An exposed tyrosine on a β-strand marks the site on the BrnT family toxin that this nanobody was modelled against. The site also takes in arginine-bearing strands, a helix carrying a tryptophan and histidines, and a highly charged helix near the C-terminus. All structures and binding outcomes described here were predicted by computation, not measured.

Target sequence: MTVKKLIWDGWNIEHIARHNVTKDEVEELCTYQPIVEKGYGGRIRLIGPTNSGRMLGIVLAPKSDKIYYVVTARPASRKERKAYEQKNTKI

Starting nanobody: QVQLQESGGGLVQAGGSLRLSCAASGSGVDIVLAGWYRQAPGKEREFVAGIDAPGSAAYADSVKGRFTISRDNAKNTVYLQMNSLKPEDTAVYYCAVIPDEVDDDVDDDNGFFDYWGQGTQVTVSS

Computed backbone of the complex, before any changes:
Amino acid sequence: MTVKKLIWDGWNIEHIARHNVTKDEVEELCTYQPIVEKGYGGRIRLIGPTNSGRMLGIVLAPKSDKIYYVVTARPASRKERKAYEQKNTKI
Amino acid sequence: QVQLQESGGGLVQAGGSLRLSCAASGSGVDIVLAGWYRQAPGKEREFVAGIDAPGSAAYADSVKGRFTISRDNAKNTVYLQMNSLKPEDTAVYYCAVIPDEVDDDVDDDNGFFDYWGQGTQVTVSS
Repeated sequence: MTVKKLIWDGWNIEHIARHNVTKDEVEELCTYQPIVEKGYGGRIRLIGPTNSGRMLGIVLAPKSDKIYYVVTARPASRKERKAYEQKNTKI
Repeated sequence: QVQLQESGGGLVQAGGSLRLSCAASGSGVDIVLAGWYRQAPGKEREFVAGIDAPGSAAYADSVKGRFTISRDNAKNTVYLQMNSLKPEDTAVYYCAVIPDEVDDDVDDDNGFFDYWGQGTQVTVSS
């Protein structure tokens, strides 16, 4: 899975700040080979770590080829963290 | 913990209309993304319509132009207006949501969505 660019605006930056998540943390996550869960209409959920090891779950909506709008980002749930760990222990 | 209550299903003649509602309740629940899915007997659950917090909507090809998804943020409720109903629309309709926050519950393997409703039956007679 490849993300070329994330689209940010005032709404989504403010929205994720509710969860103490920054734009930079979301950008970092995309470099760590996150778990991808596919939704409807090309929307995806990504689960993975940031540089500090903080685990996030984010939801992306497609805008164009490999360009996504960040719908939300929040700390990963225990279920989401477990899913990430299981994928990375199975080759 | 989020609870979802679907309503508005029932029996309707072909060409008729129904409006489904999915009300989300629970501590701190704001809906970030919601979808409607349906499952007819003996078939796989299929996507019907979805809407996100910015307001972008998507529809399955089979329902475009006939169904409209909408949301009322003040009520934490998502609607599916179904017009020009056909017998092939007969199914149990489920809502699914991604809220702004989730409880840290174990063993909820819902994939892309965090919570699913119990379903409401829609039956379209010819």

Residues are numbered sequentially along each chain, not by an antibody scheme. Initially, binder L33, F47, A58, F112 and F113 surrounded the tyrosine, target Y40. CDR2 reached target W11, and CDR3 aspartates met target histidines and arginines. Each candidate was made by changing the best design so far and was compared with it.

## Candidate 1

D108->K reversed the charge of a CDR3 residue that only grazed target K79. The model suggested higher affinity than before, and the change was carried forward. K108 formed a salt bridge with target E80 and a backbone hydrogen bond to K79, against which binder N110 now packed. Pairing with E80 probably outweighed the lysine's proximity to the positive target R45.

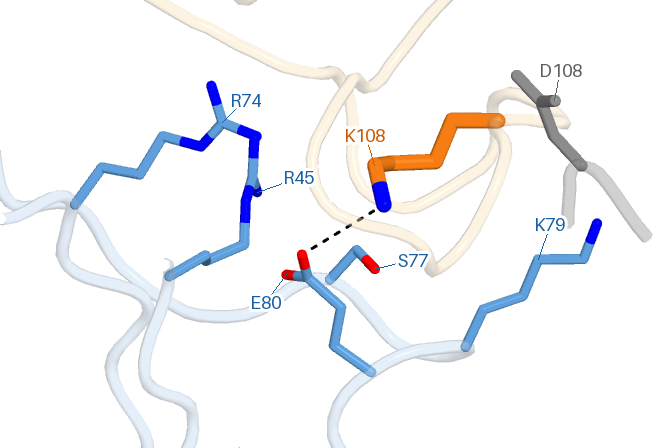
D108->K, with the old side chain in gray, the new one in orange, and target R45, R74, S77, K79 and E80 in blue. These views use one predicted model apiece and draw its polar contacts as dashes; a bond that most other predictions lack is treated as absent in the text.

## Candidate 2

A53->I + P54->L altered adjacent CDR2 residues that both rested on target W11. Predicted binding rose, and both changes were kept. The new side chains still touched W11, and L54 also reached target Y69, although binder D52 lost its salt bridge to target R43. Larger aliphatic groups may cover this aromatic patch better, but neither change was tested alone.

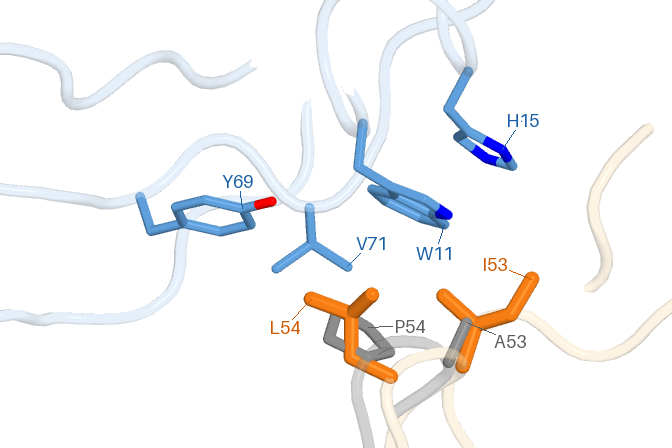
A53->I + P54->L beside target W11, H15, Y69 and V71.

## Candidate 3

A58->Q + F112->D replaced a CDR2 alanine on target Y40 and a CDR3 phenylalanine lying across target E37 to Y40 and R43 to R45. Predicted affinity went down sharply, and the pair was discarded. Q58 stayed on Y40 and added a hydrogen bond to R43, but D112 retained only the backbone hydrogen bond to R45. Binder K108 also lost its bonds to target K79 and E80. Loss of the ring's broad packing was the likeliest cause, though the changes were not separated.

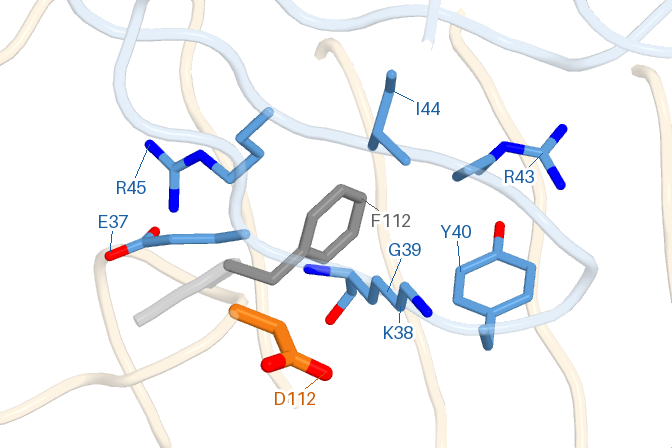
F112->D against target E37 to Y40 and R43 to R45.

## Candidate 4

G28->N added a side chain at a CDR1 position with no persistent target contact. Relative to the best design so far, the variant was expected to bind about equally, and it was not adopted. N28 likewise found no lasting partner, presumably because it lay too far from the target.

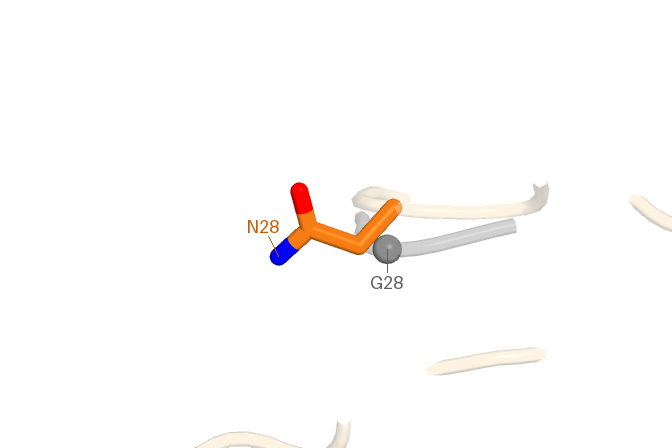
G28->N, with no target residue near enough to be drawn.

## Candidate 5

L33->F + L54->V enlarged a CDR1 residue on target Y40 and shortened the CDR2 residue on target W11 and Y69. The combination impaired modelled binding and was dropped. F33 extended its contacts to target R43, V59 and V71, whereas V54 no longer reached Y69, and binder F112 lost touch with target E37. Either the lost packing or crowding by the new ring could have been responsible.

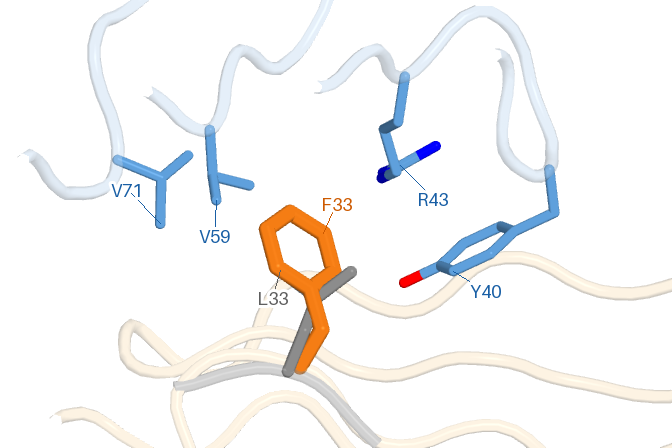
L33->F among target Y40, R43, V59 and V71.

## Candidate 6

S56->D placed an acid at a CDR2 position in marginal contact with target R43. Following the change, the complex showed essentially unchanged computed binding, and serine was retained. D56 only brushed target K63 and formed no salt bridge with R43. A complementary charge nearby was apparently not enough without a direct pairing.

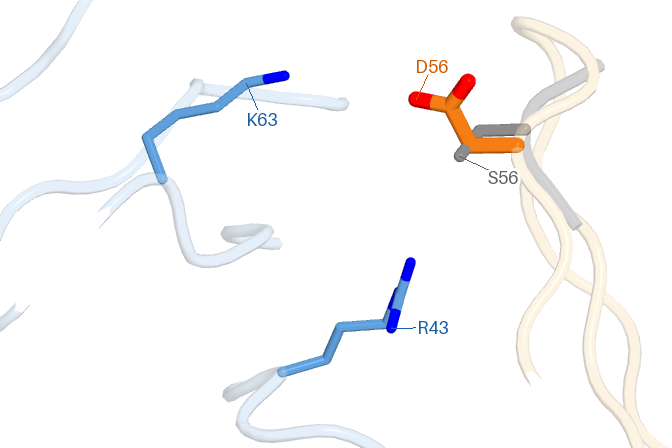
S56->D near target R43 and K63.

## Candidate 7

D114->W removed a CDR3 aspartate that formed salt bridges with target R45 and R74 while lying close to target E80. The model suggested far lower affinity than before, and the change was rejected. W114 packed against R45 and E80, but the bridges were gone. Binder P99 also lost its backbone hydrogen bond to R74, and binder D104 its bridge to target R81. Aromatic bulk seemed a poor substitute for a negative charge between these arginines.

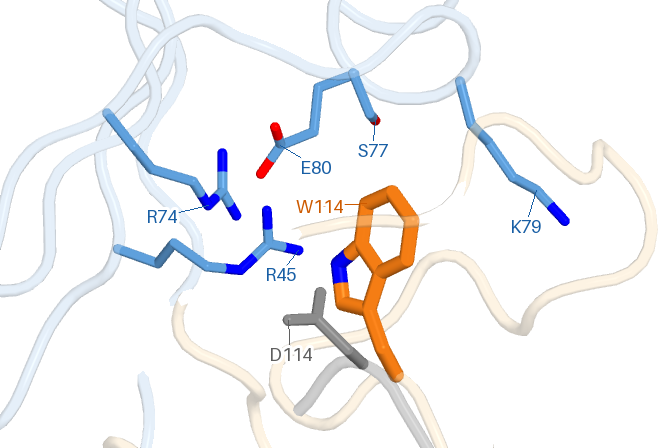
D114->W with target R45, R74, S77, K79 and E80.

## Candidate 8

D100->R + K108->R changed two CDR3 residues. D100 had formed a salt bridge with target R18 and a hydrogen bond with H19, while K108 had engaged target K79 and E80. Predicted binding dropped steeply, and neither change was kept. R100 hydrogen-bonded to target H15 and H19 but set a positive charge against R18. R108 preserved the E80 bridge while lying near target R45 and R74. Repulsion at R18 was a plausible cause, although R108 may have contributed.

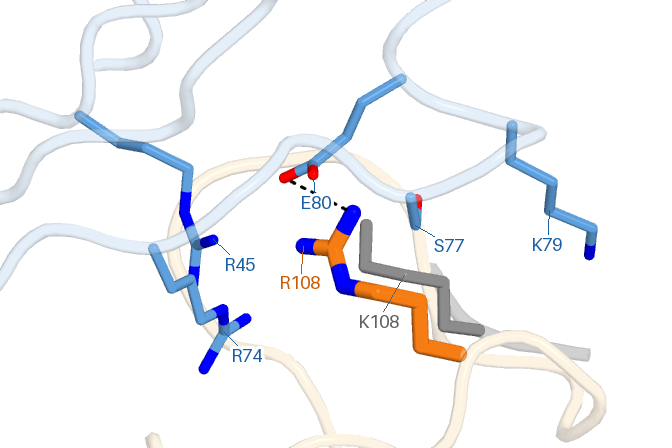
K108->R with target R45, R74, S77, K79 and E80.

## Candidate 9

F112->L put a smaller hydrophobic group in place of the CDR3 ring spanning the strands around target Y40 and R45. Predicted affinity went down, so phenylalanine stayed. L112 held the backbone hydrogen bond to R45, but its packing shrank to target G39 and Y40, and binder I98 came away from R45. Hydrophobicity alone appeared insufficient on a surface that suited a broad, flat ring.

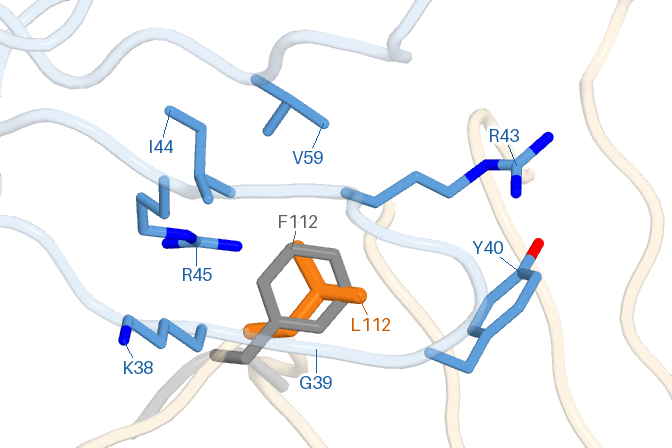
F112->L against target K38 to Y40, R43 to R45 and V59.

## Candidate 10

P99->I replaced a CDR3 proline whose backbone hydrogen-bonded to target R74. Against the best design so far, the variant was predicted to bind about the same, and it was set aside. I99 made the same bond. Because that interaction ran through the main chain, it probably did not require the proline ring.

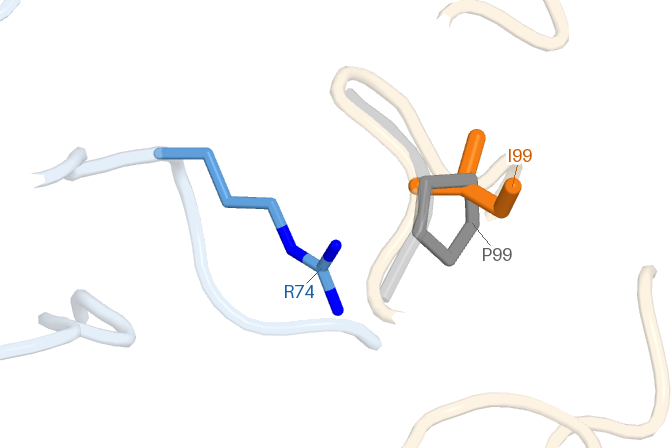
P99->I next to target R74.

## Candidate 11

D30->L removed a CDR1 acid that formed a salt bridge with target R18. The change made little difference to modelled binding and was not retained. L30 kept only a glancing contact with R18. The bridge may have been dispensable because binder D100 also paired with that arginine.

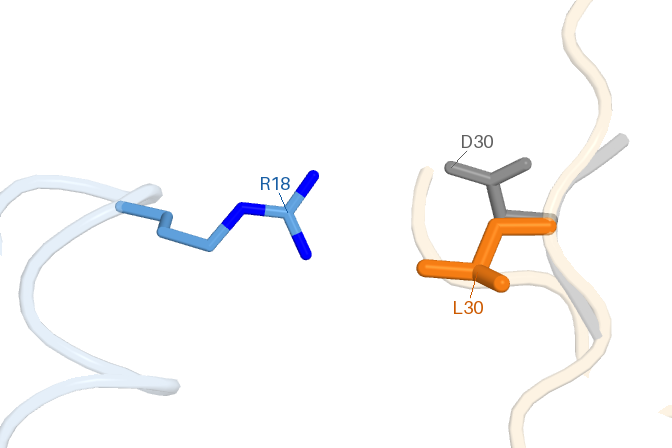
D30->L next to target R18.

## Candidate 12

A57->I + V106->A changed a CDR2 and a CDR3 residue, neither in sustained contact with the target. Following these changes, the complex showed improved predicted binding, and this became the best design so far. I57 still had no stable partner, and A106 merely skimmed target K79. Elsewhere, binder S56 gained a hydrogen bond to target R43, and binder D104 exchanged packing on target R78 for a bond between their backbones. The loops may have settled differently, but direct contacts did not explain the gain.

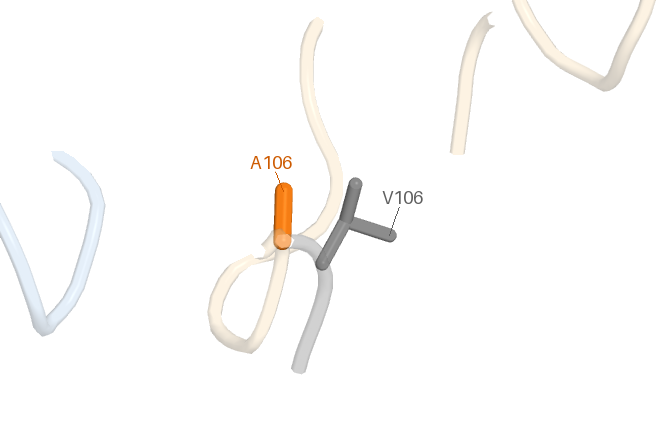
V106->A, with no target residue close enough to be shown.

## Candidate 13

L33->V shortened the CDR1 leucine that leaned on target Y40. The model suggested that affinity remained about where it was, and leucine was kept. V33 still touched Y40, although binder F112 lost its contact with target E37. A smaller aliphatic group seemed adequate at this position.

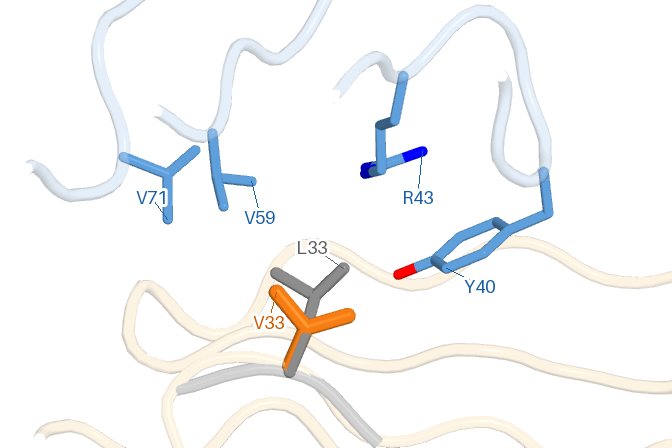
L33->V among target Y40, R43, V59 and V71.

## Candidate 14

D114->Q substituted a neutral amide for the CDR3 acid bridging target R45 and R74. Computed binding dropped, and the change was discarded. Q114 packed against R45 and hydrogen-bonded to target R74 and E80, while binder P99 lost its backbone bond to R74. Together with the tryptophan result, this suggested that the negative charge itself mattered, and that neutral hydrogen bonds could not fully replace it.

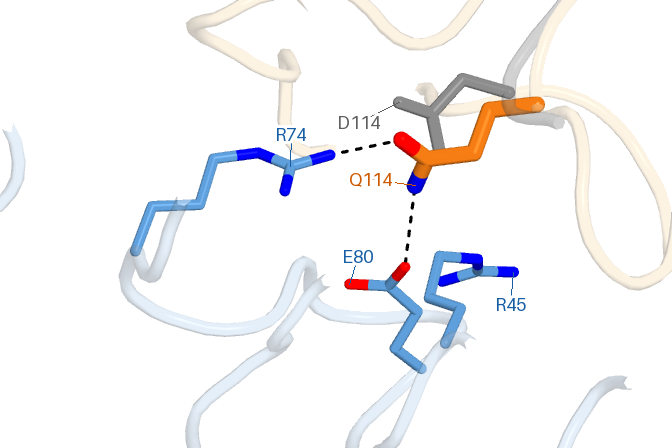
D114->Q with target R45, R74 and E80.

## Candidate 15

N110->G + G111->F altered neighbouring CDR3 residues, the first resting on target K79 and the second lightly touching target E37 and R45. Predicted affinity went down, and the pair was not carried forward. F111 packed against E37, but G110 made no lasting contact. Salt bridges from binder D104 to target R81 and from binder D107 to K79 also disappeared. The loop's hold on the charged helix had probably loosened, through either change or both.

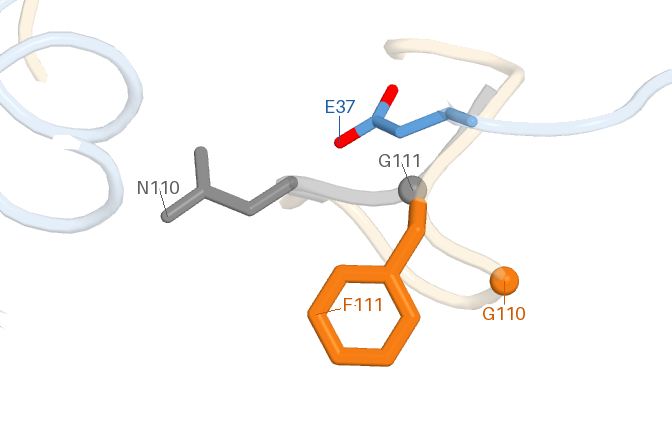
N110->G + G111->F near target E37, with the old binder laid onto the new pose.

## Candidate 16

D52->K + F113->I reversed a CDR2 charge at the fringe of target Y40 and R43 and removed a CDR3 ring that packed against Y40. Relative to the best design so far, the variant was expected to bind far worse, and it was rejected. It could not be placed reliably on the target, so no new contacts could be assigned. Repulsion from R43 and poorer enclosure of Y40 remained conjectures.

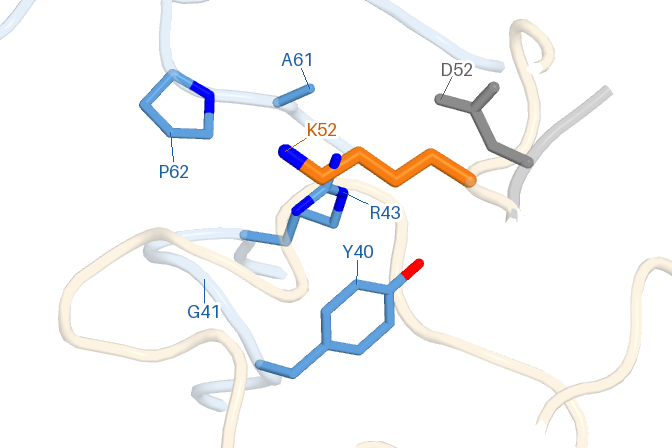
D52->K, with the variant laid onto the earlier design's pose, beside target Y40, G41, R43, A61 and P62.

## Candidate 17

D100->E lengthened the CDR3 acid that hydrogen-bonded to target H15 and H19 and paired with R18. The change scarcely moved predicted binding, and aspartate was retained. E100 still bonded to both histidines and kept the salt bridge. The carboxylate appeared to matter more than the exact length of the side chain.

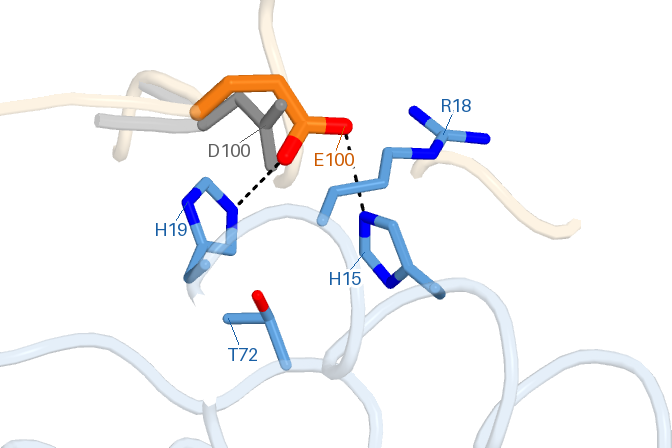
D100->E with target H15, R18, H19 and T72.

## Candidate 18

P99->R + G111->M replaced the CDR3 proline bonded through its backbone to target R74 and the glycine that grazed target E37 and R45. Following these changes, the complex showed greatly impaired binding in the model, and neither was kept. R99 preserved the backbone bond and M111 packed against E37, but binder D104 lost its main-chain pairing with target R78, and binder D107 its bridge to target K79. Extra positive charge near a basic surface, or the loss of a flexible glycine, may have disturbed the loop.

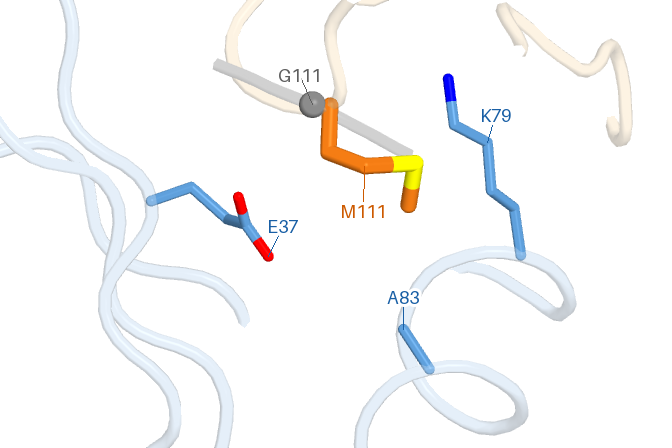
G111->M near target E37, K79 and A83.

## Final design

The best design overall was candidate 12, which carried A53->I + P54->L + A57->I + V106->A + D108->K. It was predicted to bind far better than the starting nanobody, and its interface was modelled with confidence.

Final sequence: QVQLQESGGGLVQAGGSLRLSCAASGSGVDIVLAGWYRQAPGKEREFVAGIDILGSIAYADSVKGRFTISRDNAKNTVYLQMNSLKPEDTAVYYCAVIPDEVDDDADKDNGFFDYWGQGTQVTVSS

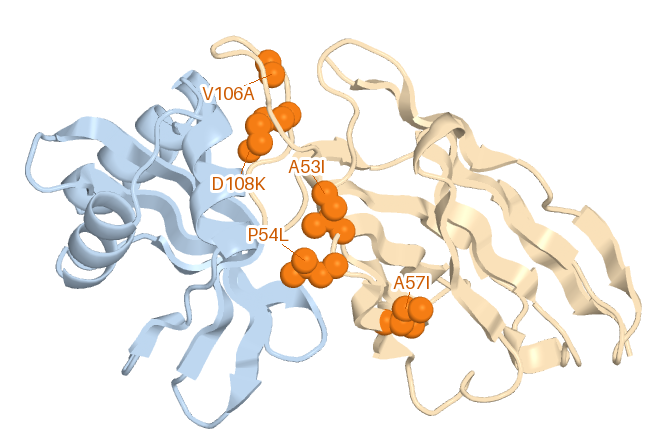
The final complex, with the target in pale blue, the binder in pale orange, and side chains that differ from the start as orange spheres.

## What the predictions favored

The predictions favored hydrophobic packing around the target's aromatic residues. Binder position 112 preferred phenylalanine across the strands bearing target Y40 and R45, with F47, A58, F113 and leucine or valine at 33 completing the binder's enclosure of Y40. Isoleucine and leucine at binder 53 and 54, as a pair, suited target W11 and Y69. Binder I57 and A106 were also favored jointly, for no evident reason.

Charges were best matched locally. The binder did best with aspartate at 114 between target R45 and R74, and with either acid at 100 facing target H15, R18 and H19. Despite the largely basic site, lysine was preferred to aspartate at binder 108, beside target E80.

The predictions argued against shrinking binder F112 or neutralizing D114. They also disfavored positive residues at binder 52, 99 or 100, bulky residues at 33 or 111, and loss of the ring at 113, although each of these was tested only alongside another change.